# Designing a Minibinder Against a Streptomyces Histidine Phosphatase

The most distinctive residue of this site is a histidine, set in a pocket with two arginines and a second histidine. The target is a histidine phosphatase family protein from Streptomyces, a family named for its catalytic histidine. The binder is a minibinder of 76 residues. Every structure and every binding effect described here is a computational inference, not an observation.

Target sequence: MSVDVPRNIVLLRHAKADWPQVADHERPLAERGRQDAPAAGEWLAGHGFSPQLTLCSTATRTRETWKLVVHQLPHRPKTVYEDRLYDAPPGQIIEVINETPDEVTDLLVIGHNPGMQSVAELLVGTAEQEAQERISRGFPTAAVAVLRHTGSWKSVESGRTHLTEFWAPHE

Starting binder sequence: MDDFDEMDLEERIAFYKEYLKNYKKALKLIKKLGKKLKNQRLEFKFNGKSISISLNPYYVKRYYRQFTEEEKKLLQ

In silico complex, binder last:
């Protein structure tokens, strides 16, 4: 608990994936996803979100999304490829978030649905009205939710965050 | 299943029924063997694709919730 300052949790669902004859974990991005991922990165940079740490699922589609997103950011953060995020239910995602060192103030989490949407729904206690309306329509591929939390990462739990922004490439 | 929200209604119904069938079989086996659900995966084939999902009751509820009240009548 070295610093009790506002912290951002940025949730990114990987961009649209293809399914050639490979296992789910190894599915690459589809062409649409390769176009959408840079747009998510541009949006993050344009809104001043520059993560200090990225937690990225080990799946190919999340790694490829991150490669395209990170190119758009002003600084390349430390990146951890975390297999506990692969197709994870929301409780497991929150456990991973809780392990974040408290000196981190801007965290990016890259994962999959329905976990990303469910984590957002669980963590959000209050929300900007426009962001709430957008996220209520779903959490499409390459979409981004920004949650604000004041307190330690260990204290992140149901209802403790404020949804400040929601963005999707085709809205 | 990551792509569930991108399936059409016919596909979602077929997937949910197959998922539930495999989920129930897996739970019965895990209970028989005395294992815990944590970190277990459910694996099955659907439309020629190999599905791998965390074995967790969360997914049963989440997939069901994505149907409208009218659509839920079709899951009977």
């Amino acid at each position: 608990m070295s610093v009790d300052v506002p912290r951002n949790i940025v949730l990114l669902r990987h961009a649209k994936a293809d399914w050639p004859q490979v296992a789910d974990h190894e599915r690459p991005l589809a062409e649409r996803g390769r176009q959408d991922a840079p747009a998510a990165g541009e949006w993050l940079a344009g809104h001043g979100f520059s993560p200090q740490l990225t937690l990225c699922s080990t799946a190919t589609r999340t790694r490829e999304t991150w490669k395209l997103v990170v190119h758009q950011l002003p600084h390349r953060p430390k990146t951890v490829y975390e297999d506990r995020l692969y197709d994870a239910p929301p409780g497991q995602i929150i456990e991973v978030i809780n392990e974040t060192p408290d000196e981190v103030t801007d965290l990016l989490v890259i994962g999959h649905n329905p976990g990303m949407q469910s984590v957002a729904e669980l963590l959000v206690g209050t929300a900007e009205q426009e962001a709430q309306e957008r996220i209520s329509r779903g959490f499409p591929t390459a979409a981004v939710a920004v949650l604000r939390h004041t307190g330690s990462w260990k204290s992140v739990e149901s209802g403790r965050t404020h949804l400040t922004e929601f963005w999707a490439p085709h809205e | 299943m990551d792509d569930f929200d991108e399936m059409d209604l016919e596909e979602r119904i077929a997937f949910y029924k197959e998922y539930l069938k495999n989920y129930k079989k897996a739970l019965k086996l895990i209970k028989k063997l005395g294992k815990k659900l944590k970190n277990q995966r459910l694996e099955f084939k659907f439309n020629g694709k190999s599905i791998s999902i965390s074995l967790n009751p969360y997914y049963v509820k989440r997939y069901y919730r994505q149907f409208t009240e009218e659509e839920k009548k079709l899951l009977q």

The distinctive histidine is the target's His14, with Arg13, Arg61 and His112 around it. The starting binder reaches them with its N-terminal loop, where Asp2 pairs with both arginines and hydrogen-bonds to both histidines. Nearby, binder Asp5 pairs with target Arg13, Asp3 with Arg27, and Glu6 with Lys16. Two further binder elements complete the interface. A β-strand runs near target Trp19 and Asp87, and the second helix lies against a proline-lined surface formed by Pro89, Pro90 and Pro114.

Each mutant below is built on the running best, which at the outset is this starting binder.

## 1. K49W, S54Y and Y58N

This mutant combines two substitutions in the binder's second strand, K49W and S54Y, with one in its second helix, Y58N. Together they are predicted to be very harmful, and the starting binder remains the running best. Before the change, Lys49 lies against target Trp19, Ser54 hydrogen-bonds through its side chain to the backbone of Asp87, and Tyr58 covers Pro90 and Ser118 while hydrogen-bonding to Ser118. The model finds no reliable placement for the new side chains, so their contacts cannot be compared. Loss of the aromatic ring at position 58 may contribute, but the three effects cannot be separated.

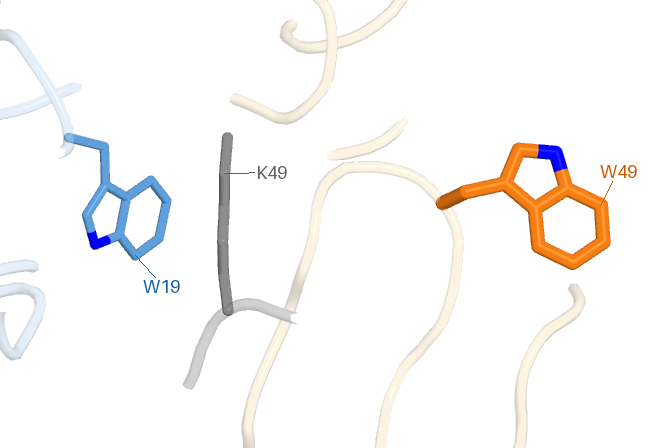
K49W near target Trp19, with the old side chain in gray, the new one in orange and the target in blue; the mutant is laid onto the earlier design's pose. Throughout, dashed lines are the polar contacts of just the one model drawn; the text goes by what most predictions agree on, which may be fewer bonds.

## 2. Y59F

Here a single substitution in the second helix, Y59F, removes one hydroxyl group. Predicted affinity rises clearly, and the mutant becomes the running best. Tyr59 starts with a side-chain hydrogen bond to the backbone of target Asp87 and packs against Pro89 and Pro114. Phe59 gives up the hydrogen bond, keeps both prolines and adds Ala88, while the neighboring binder residue Tyr63 now touches Pro114. A likely reason is that the more hydrophobic ring suits this nonpolar patch better than a hydroxyl does.

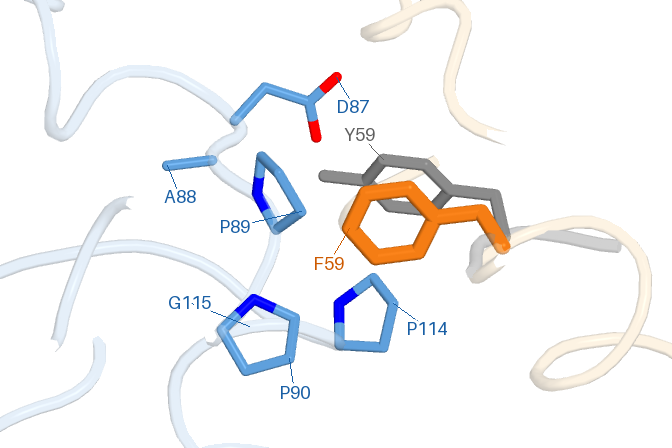
Y59F beside target residues Asp87, Ala88, Pro89, Pro90, Pro114 and Gly115.

## 3. D3S

The next substitution, D3S, falls in the N-terminal loop. It is expected to hurt binding badly, so the running best stands. Asp3 forms a salt bridge with target Arg27, whereas Ser3 keeps only a hydrogen bond to the same arginine. Since nothing else is changed, the loss can be assigned to this position. The inference is simple: serine has no negative charge to offer a positively charged partner.

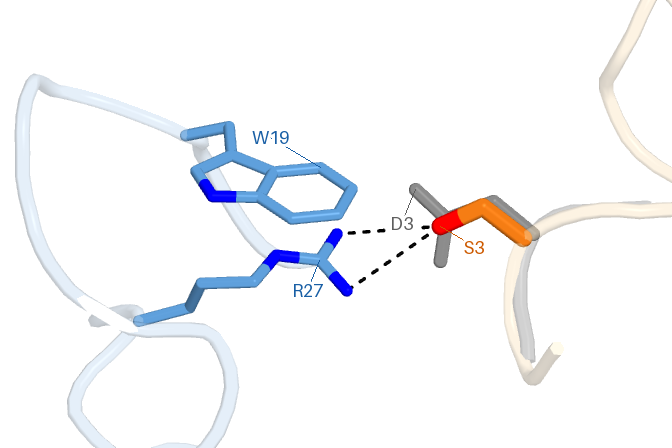
D3S with target residues Trp19 and Arg27.

## 4. R62V

In the second helix, R62V exchanges a long, charged side chain for a short, nonpolar one. The modelled interaction becomes much weaker, and the substitution is not kept. Arg62 packs on target Pro114, hydrogen-bonds to Gln117 and Ser118, and forms a salt bridge with Glu121. No dependable position emerges for Val62, so its own contacts remain unknown. Valine is probably too short and too nonpolar to serve these polar neighbors.

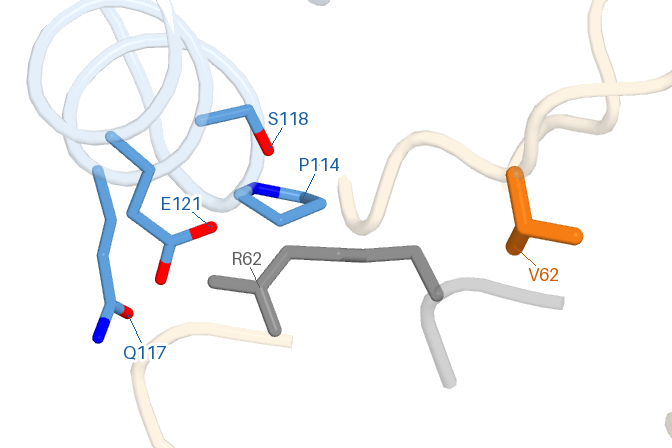
R62V near target residues Pro114, Gln117, Ser118 and Glu121, with the mutant laid onto the earlier design's pose.

## 5. R62Q

The same position is now given a different replacement, R62Q, which removes the charge but keeps a fairly long, polar side chain. Predicted affinity is essentially unchanged, and the running best is retained. Gln62 still packs on target Pro114 but loses the hydrogen bonds to Gln117 and Ser118 and the salt bridge to Glu121. Elsewhere, binder Tyr58 gains packing and a side-chain hydrogen bond to the backbone of Pro114, Phe59 touches Asp87, and Tyr63 leaves Pro114. These gains may offset the losses. Compared with R62V, the result suggests that length and polarity matter more here than charge.

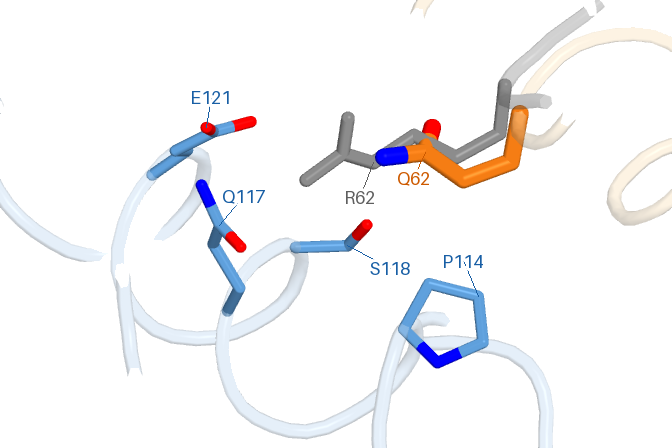
R62Q near target residues Pro114, Gln117, Ser118 and Glu121.

## 6. S50R, S54W and Q66H

Two strand substitutions, S50R and S54W, are joined by Q66H in the second helix. The combination is predicted to be strongly harmful and is set aside. Ser50 and Gln66 begin with only marginal contacts, and Ser54 hydrogen-bonds through its backbone to target Asp87. In the mutant, Arg50 packs on Ala23, and Trp54 packs on Pro89 and hydrogen-bonds to the backbone of Tyr86, while His66 has no lasting contact. Meanwhile binder Arg41 loses its salt bridge with Asp87, Arg62 its hydrogen bond to Ser118, and Tyr63 its packing on Pro114. Binder Asp2 also comes close to target Asp87, and repulsion between these like charges may be part of the cost. No single substitution can be blamed.

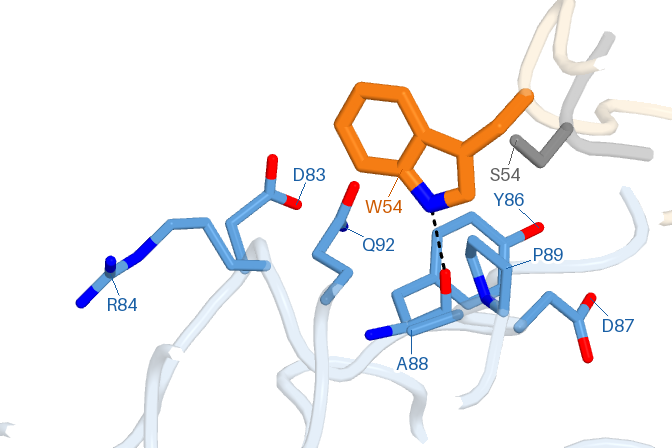
S54W among target residues Asp83, Arg84, Tyr86, Asp87, Ala88, Pro89 and Gln92.

## 7. F59M

This mutant returns to position 59 with F59M, which replaces an aromatic ring with a flexible chain. Predicted affinity falls sharply, and Phe59 stays. Met59 still packs on target Pro89 and Pro114 but loses Ala88. Binder Asp5 also loses its hydrogen bond to Asn113, and Arg41 trades its salt bridge with Asp87 for a hydrogen bond to the backbone of Tyr86. Gains by Glu6 against Lys16 do not make up the difference. The flat, rigid ring appears to suit the proline surface better than methionine does.

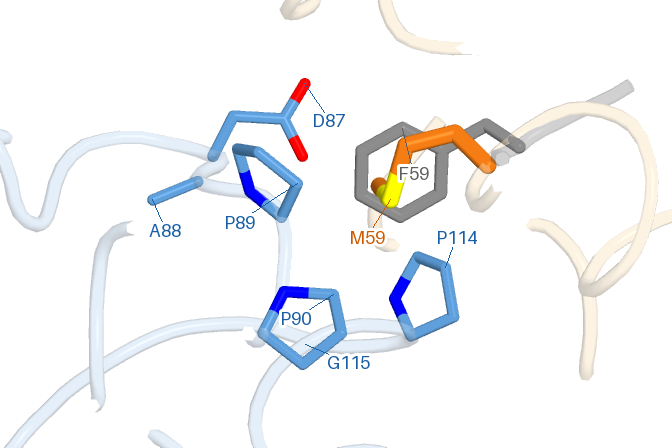
F59M beside target residues Asp87, Ala88, Pro89, Pro90, Pro114 and Gly115.

## 8. D5E, E6M and S50A

Two loop substitutions, D5E and E6M, are made together with S50A in the strand. The set is expected to hurt greatly, leaving the running best in place. Asp5 pairs with target Arg13 and hydrogen-bonds to Asn113, Glu6 pairs with Lys16, and Ser50 makes only slight contact with Trp19 and Asp24. The modelled placement of the mutant is too uncertain to show what replaces these contacts. E6M does remove a negative charge facing a lysine, a plausible contributor, though its share cannot be isolated.

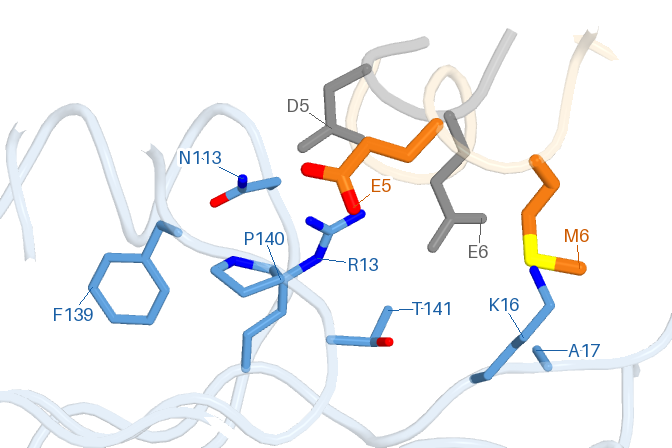
D5E and E6M near target residues Arg13, Lys16, Ala17, Asn113, Phe139, Pro140 and Thr141, with the mutant laid onto the earlier design's pose.

## 9. D2S, I53L and F59Y

D2S alters the loop, I53L the strand, and F59Y restores the original tyrosine in the helix. The modelled interaction gets far weaker, and none of the three is carried forward. Ser2 retains only the backbone hydrogen bond to target Arg13, losing the salt bridges with Arg13 and Arg61 and the contacts with His14, His112 and Asn113. Leu53, like Ile53, merely grazes Asp87, and Tyr59 loses Ala88. Removing the negative charge of Asp2 from between two arginines is the likeliest large cost, but this remains an inference from a combined mutant.

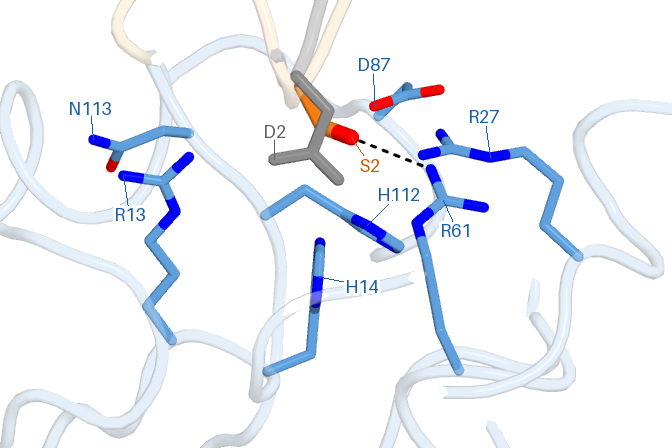
D2S among target residues Arg13, His14, Arg27, Arg61, Asp87, His112 and Asn113.

## 10. Y58W

Y58W places a larger aromatic side chain in the second helix. It is predicted to be helpful, by a clear margin, and becomes the running best. Tyr58 packs on target Pro90 and Ser118 and hydrogen-bonds to Ser118. Trp58 loses that hydrogen bond but keeps the packing and extends it to Pro89 and Pro114. Arg62 loses its salt bridge with Glu121, evidently a tolerable price. The broader aromatic surface probably covers more of the proline patch.

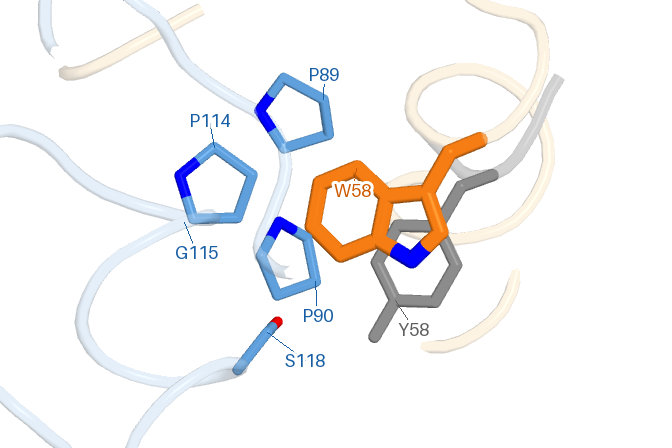
Y58W beside target residues Pro89, Pro90, Pro114, Gly115 and Ser118.

## 11. D5Q, I51T and N56V

This mutant joins D5Q in the N-terminal loop, I51T in the strand and N56V in the loop before the second helix. Predicted affinity drops heavily, and the running best is unchanged. Asp5 holds target Arg13 and Asn113, Ile51 packs on Trp19, and Asn56 has little contact with Pro89. The new contacts cannot be read with any assurance. Glutamine lacks the charge that pairs with Arg13, which may matter, but the substitutions are not separated.

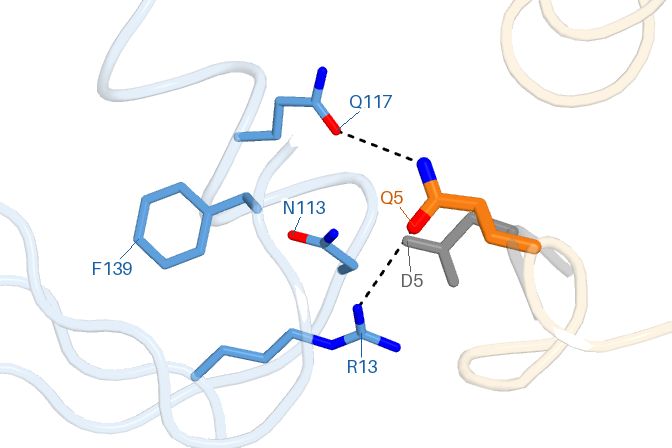
D5Q near target residues Arg13, Asn113, Gln117 and Phe139.

## 12. V60P

V60P introduces a proline into the second helix. It is expected to be severely harmful and is rejected. Val60 has no lasting contact with the target, so lost contacts at this position do not explain the result, and the model offers no firm pose for Pro60. Proline commonly disrupts helices, so the damage may lie in the binder's own fold, which must present Trp58, Phe59 and Arg62.

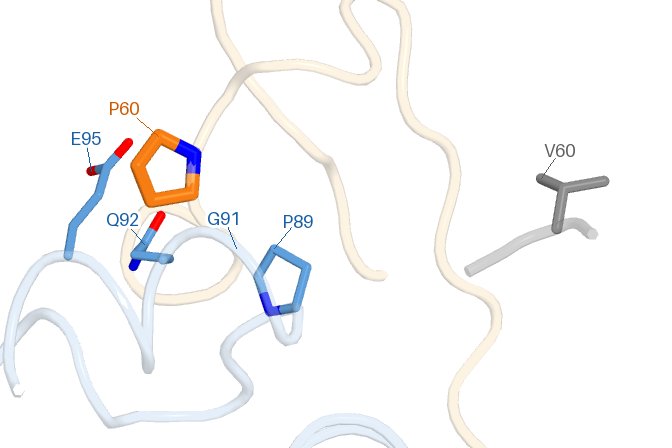
V60P near target residues Pro89, Gly91, Gln92 and Glu95, with the mutant laid onto the earlier design's pose.

## 13. K72Q

K72Q lies in the third helix. The substitution is predicted to be harmless, making no real difference, and the running best is kept. Neither Lys72 nor Gln72 has a lasting contact with the target, which fits the outcome. Binder Glu6 gains some packing on Lys16, without visible benefit.

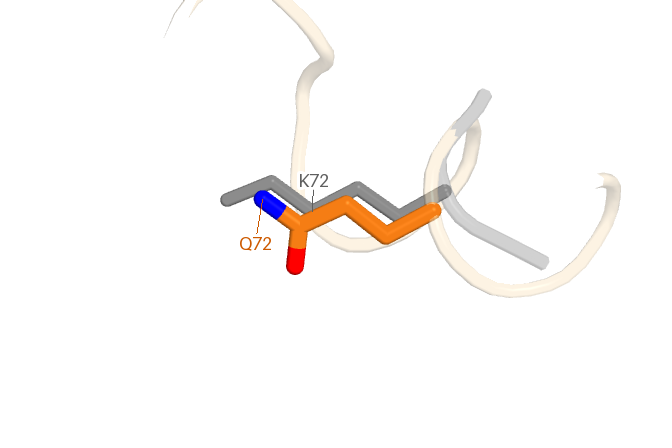
K72Q, with no target residue close enough to be drawn.

## 14. I53T

In the second strand, I53T exchanges a nonpolar side chain for a polar one. Predicted affinity stays level, and Ile53 is retained. Ile53 only brushes target Asp87, whereas Thr53 forms a hydrogen bond with it. At the same time, binder Tyr63 loses its packing on Pro114. The gain and the loss may roughly cancel.

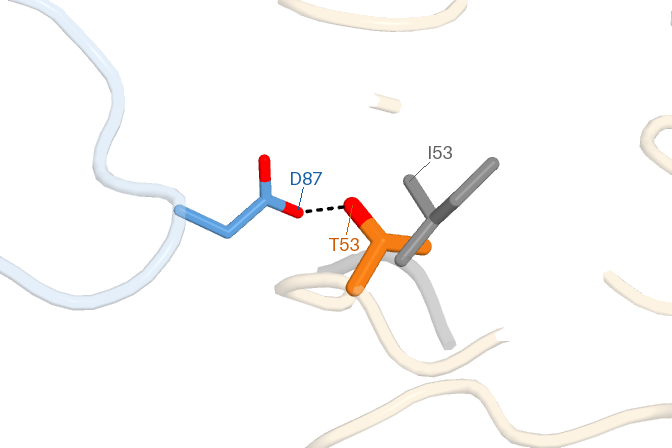
I53T with target Asp87.

## 15. D5Y

D5Y is a lone substitution in the N-terminal loop. It is predicted to be highly detrimental, so Asp5 remains. The salt bridge with target Arg13 and the hydrogen bond to Asn113 both disappear, and Tyr5 finds no stable partner. New packing of binder Ser52 on Asp24 does not compensate. Tyrosine carries no negative charge to satisfy the arginine, the probable reason for the loss.

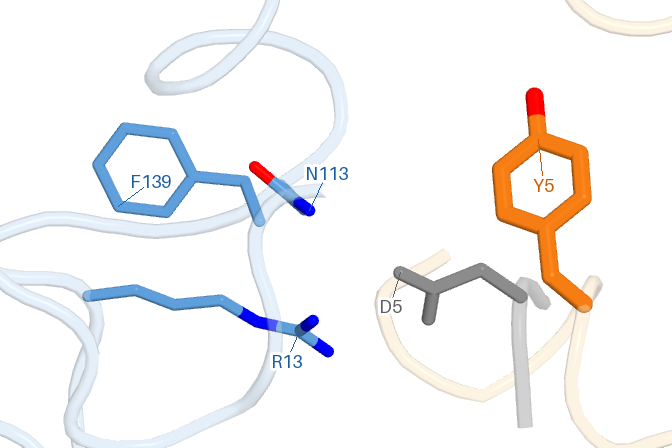
D5Y near target residues Arg13, Asn113 and Phe139.

## 16. L33A, K36S and S50N

L33A in the first helix and K36S in the loop after it accompany S50N in the second strand. The set is expected to help, by a clear margin, and is carried forward as the running best. Positions 33 and 36 have no lasting target contact before or after. Asn50, however, hydrogen-bonds through its side chain to the backbone of target Val22, where Ser50 has only marginal contacts. Binder Gly48 also gains a backbone hydrogen bond to Gln21, and Ser52 packs on Asp24. Asparagine's polar side chain is a reasonable source of the gain, but the other two substitutions cannot be excluded.

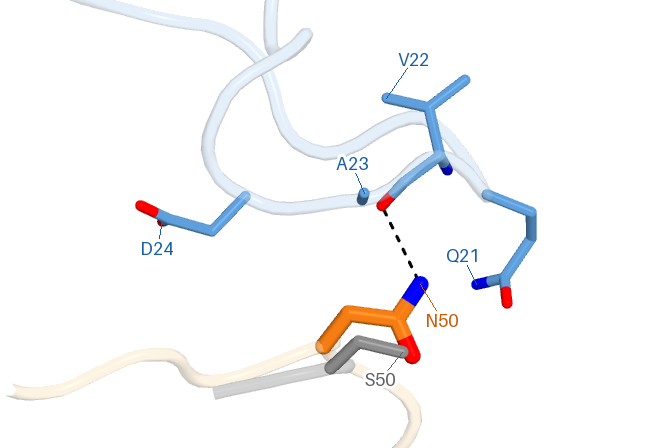
S50N near target residues Gln21, Val22, Ala23 and Asp24.

## The final design

The last mutant is the overall best. It carries Y59F, Y58W, L33A, K36S and S50N, and its predicted affinity is far above that of the starting binder. Whether it binds in reality is unknown.

Final binder sequence: MDDFDEMDLEERIAFYKEYLKNYKKALKLIKKAGKSLKNQRLEFKFNGKNISISLNPWFVKRYYRQFTEEEKKLLQ

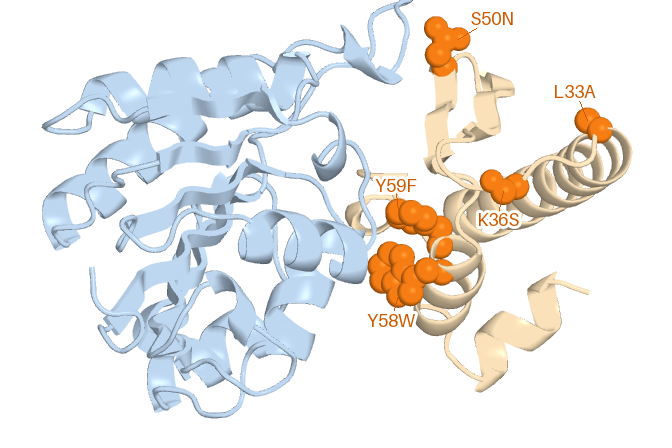
The whole final complex, with the target in pale blue, the binder in pale orange and the side chains that differ from the start as orange spheres.

## What this target wants from a binder

The predictions favor a binder that meets the target with two kinds of chemistry. Around Arg13, Arg27 and Arg61, they favor negative charge in the N-terminal loop. Asp3 and Asp5 have the firmest support, since single substitutions to serine and tyrosine, respectively, are each very costly. Asp2 probably belongs with them, though it is changed only in company.

Against Ala88, Pro89, Pro90 and Pro114, the predictions favor broad aromatic side chains: tryptophan at position 58 and phenylalanine at 59. Methionine at 59 is a poor substitute, and tyrosine there is second to phenylalanine. Position 62 calls for a long, polar side chain; arginine and glutamine perform alike, while valine does not.

Along the strand, asparagine at position 50 is promising but not proven on its own. Large aromatic residues at position 54 appear only in unfavorable combinations, so caution is sensible there. Positions 53 and 72 tolerate the single changes made to them. Above all, the predictions advise against removing acids that face arginines, and against placing proline at position 60 of the helix that carries the aromatic contacts.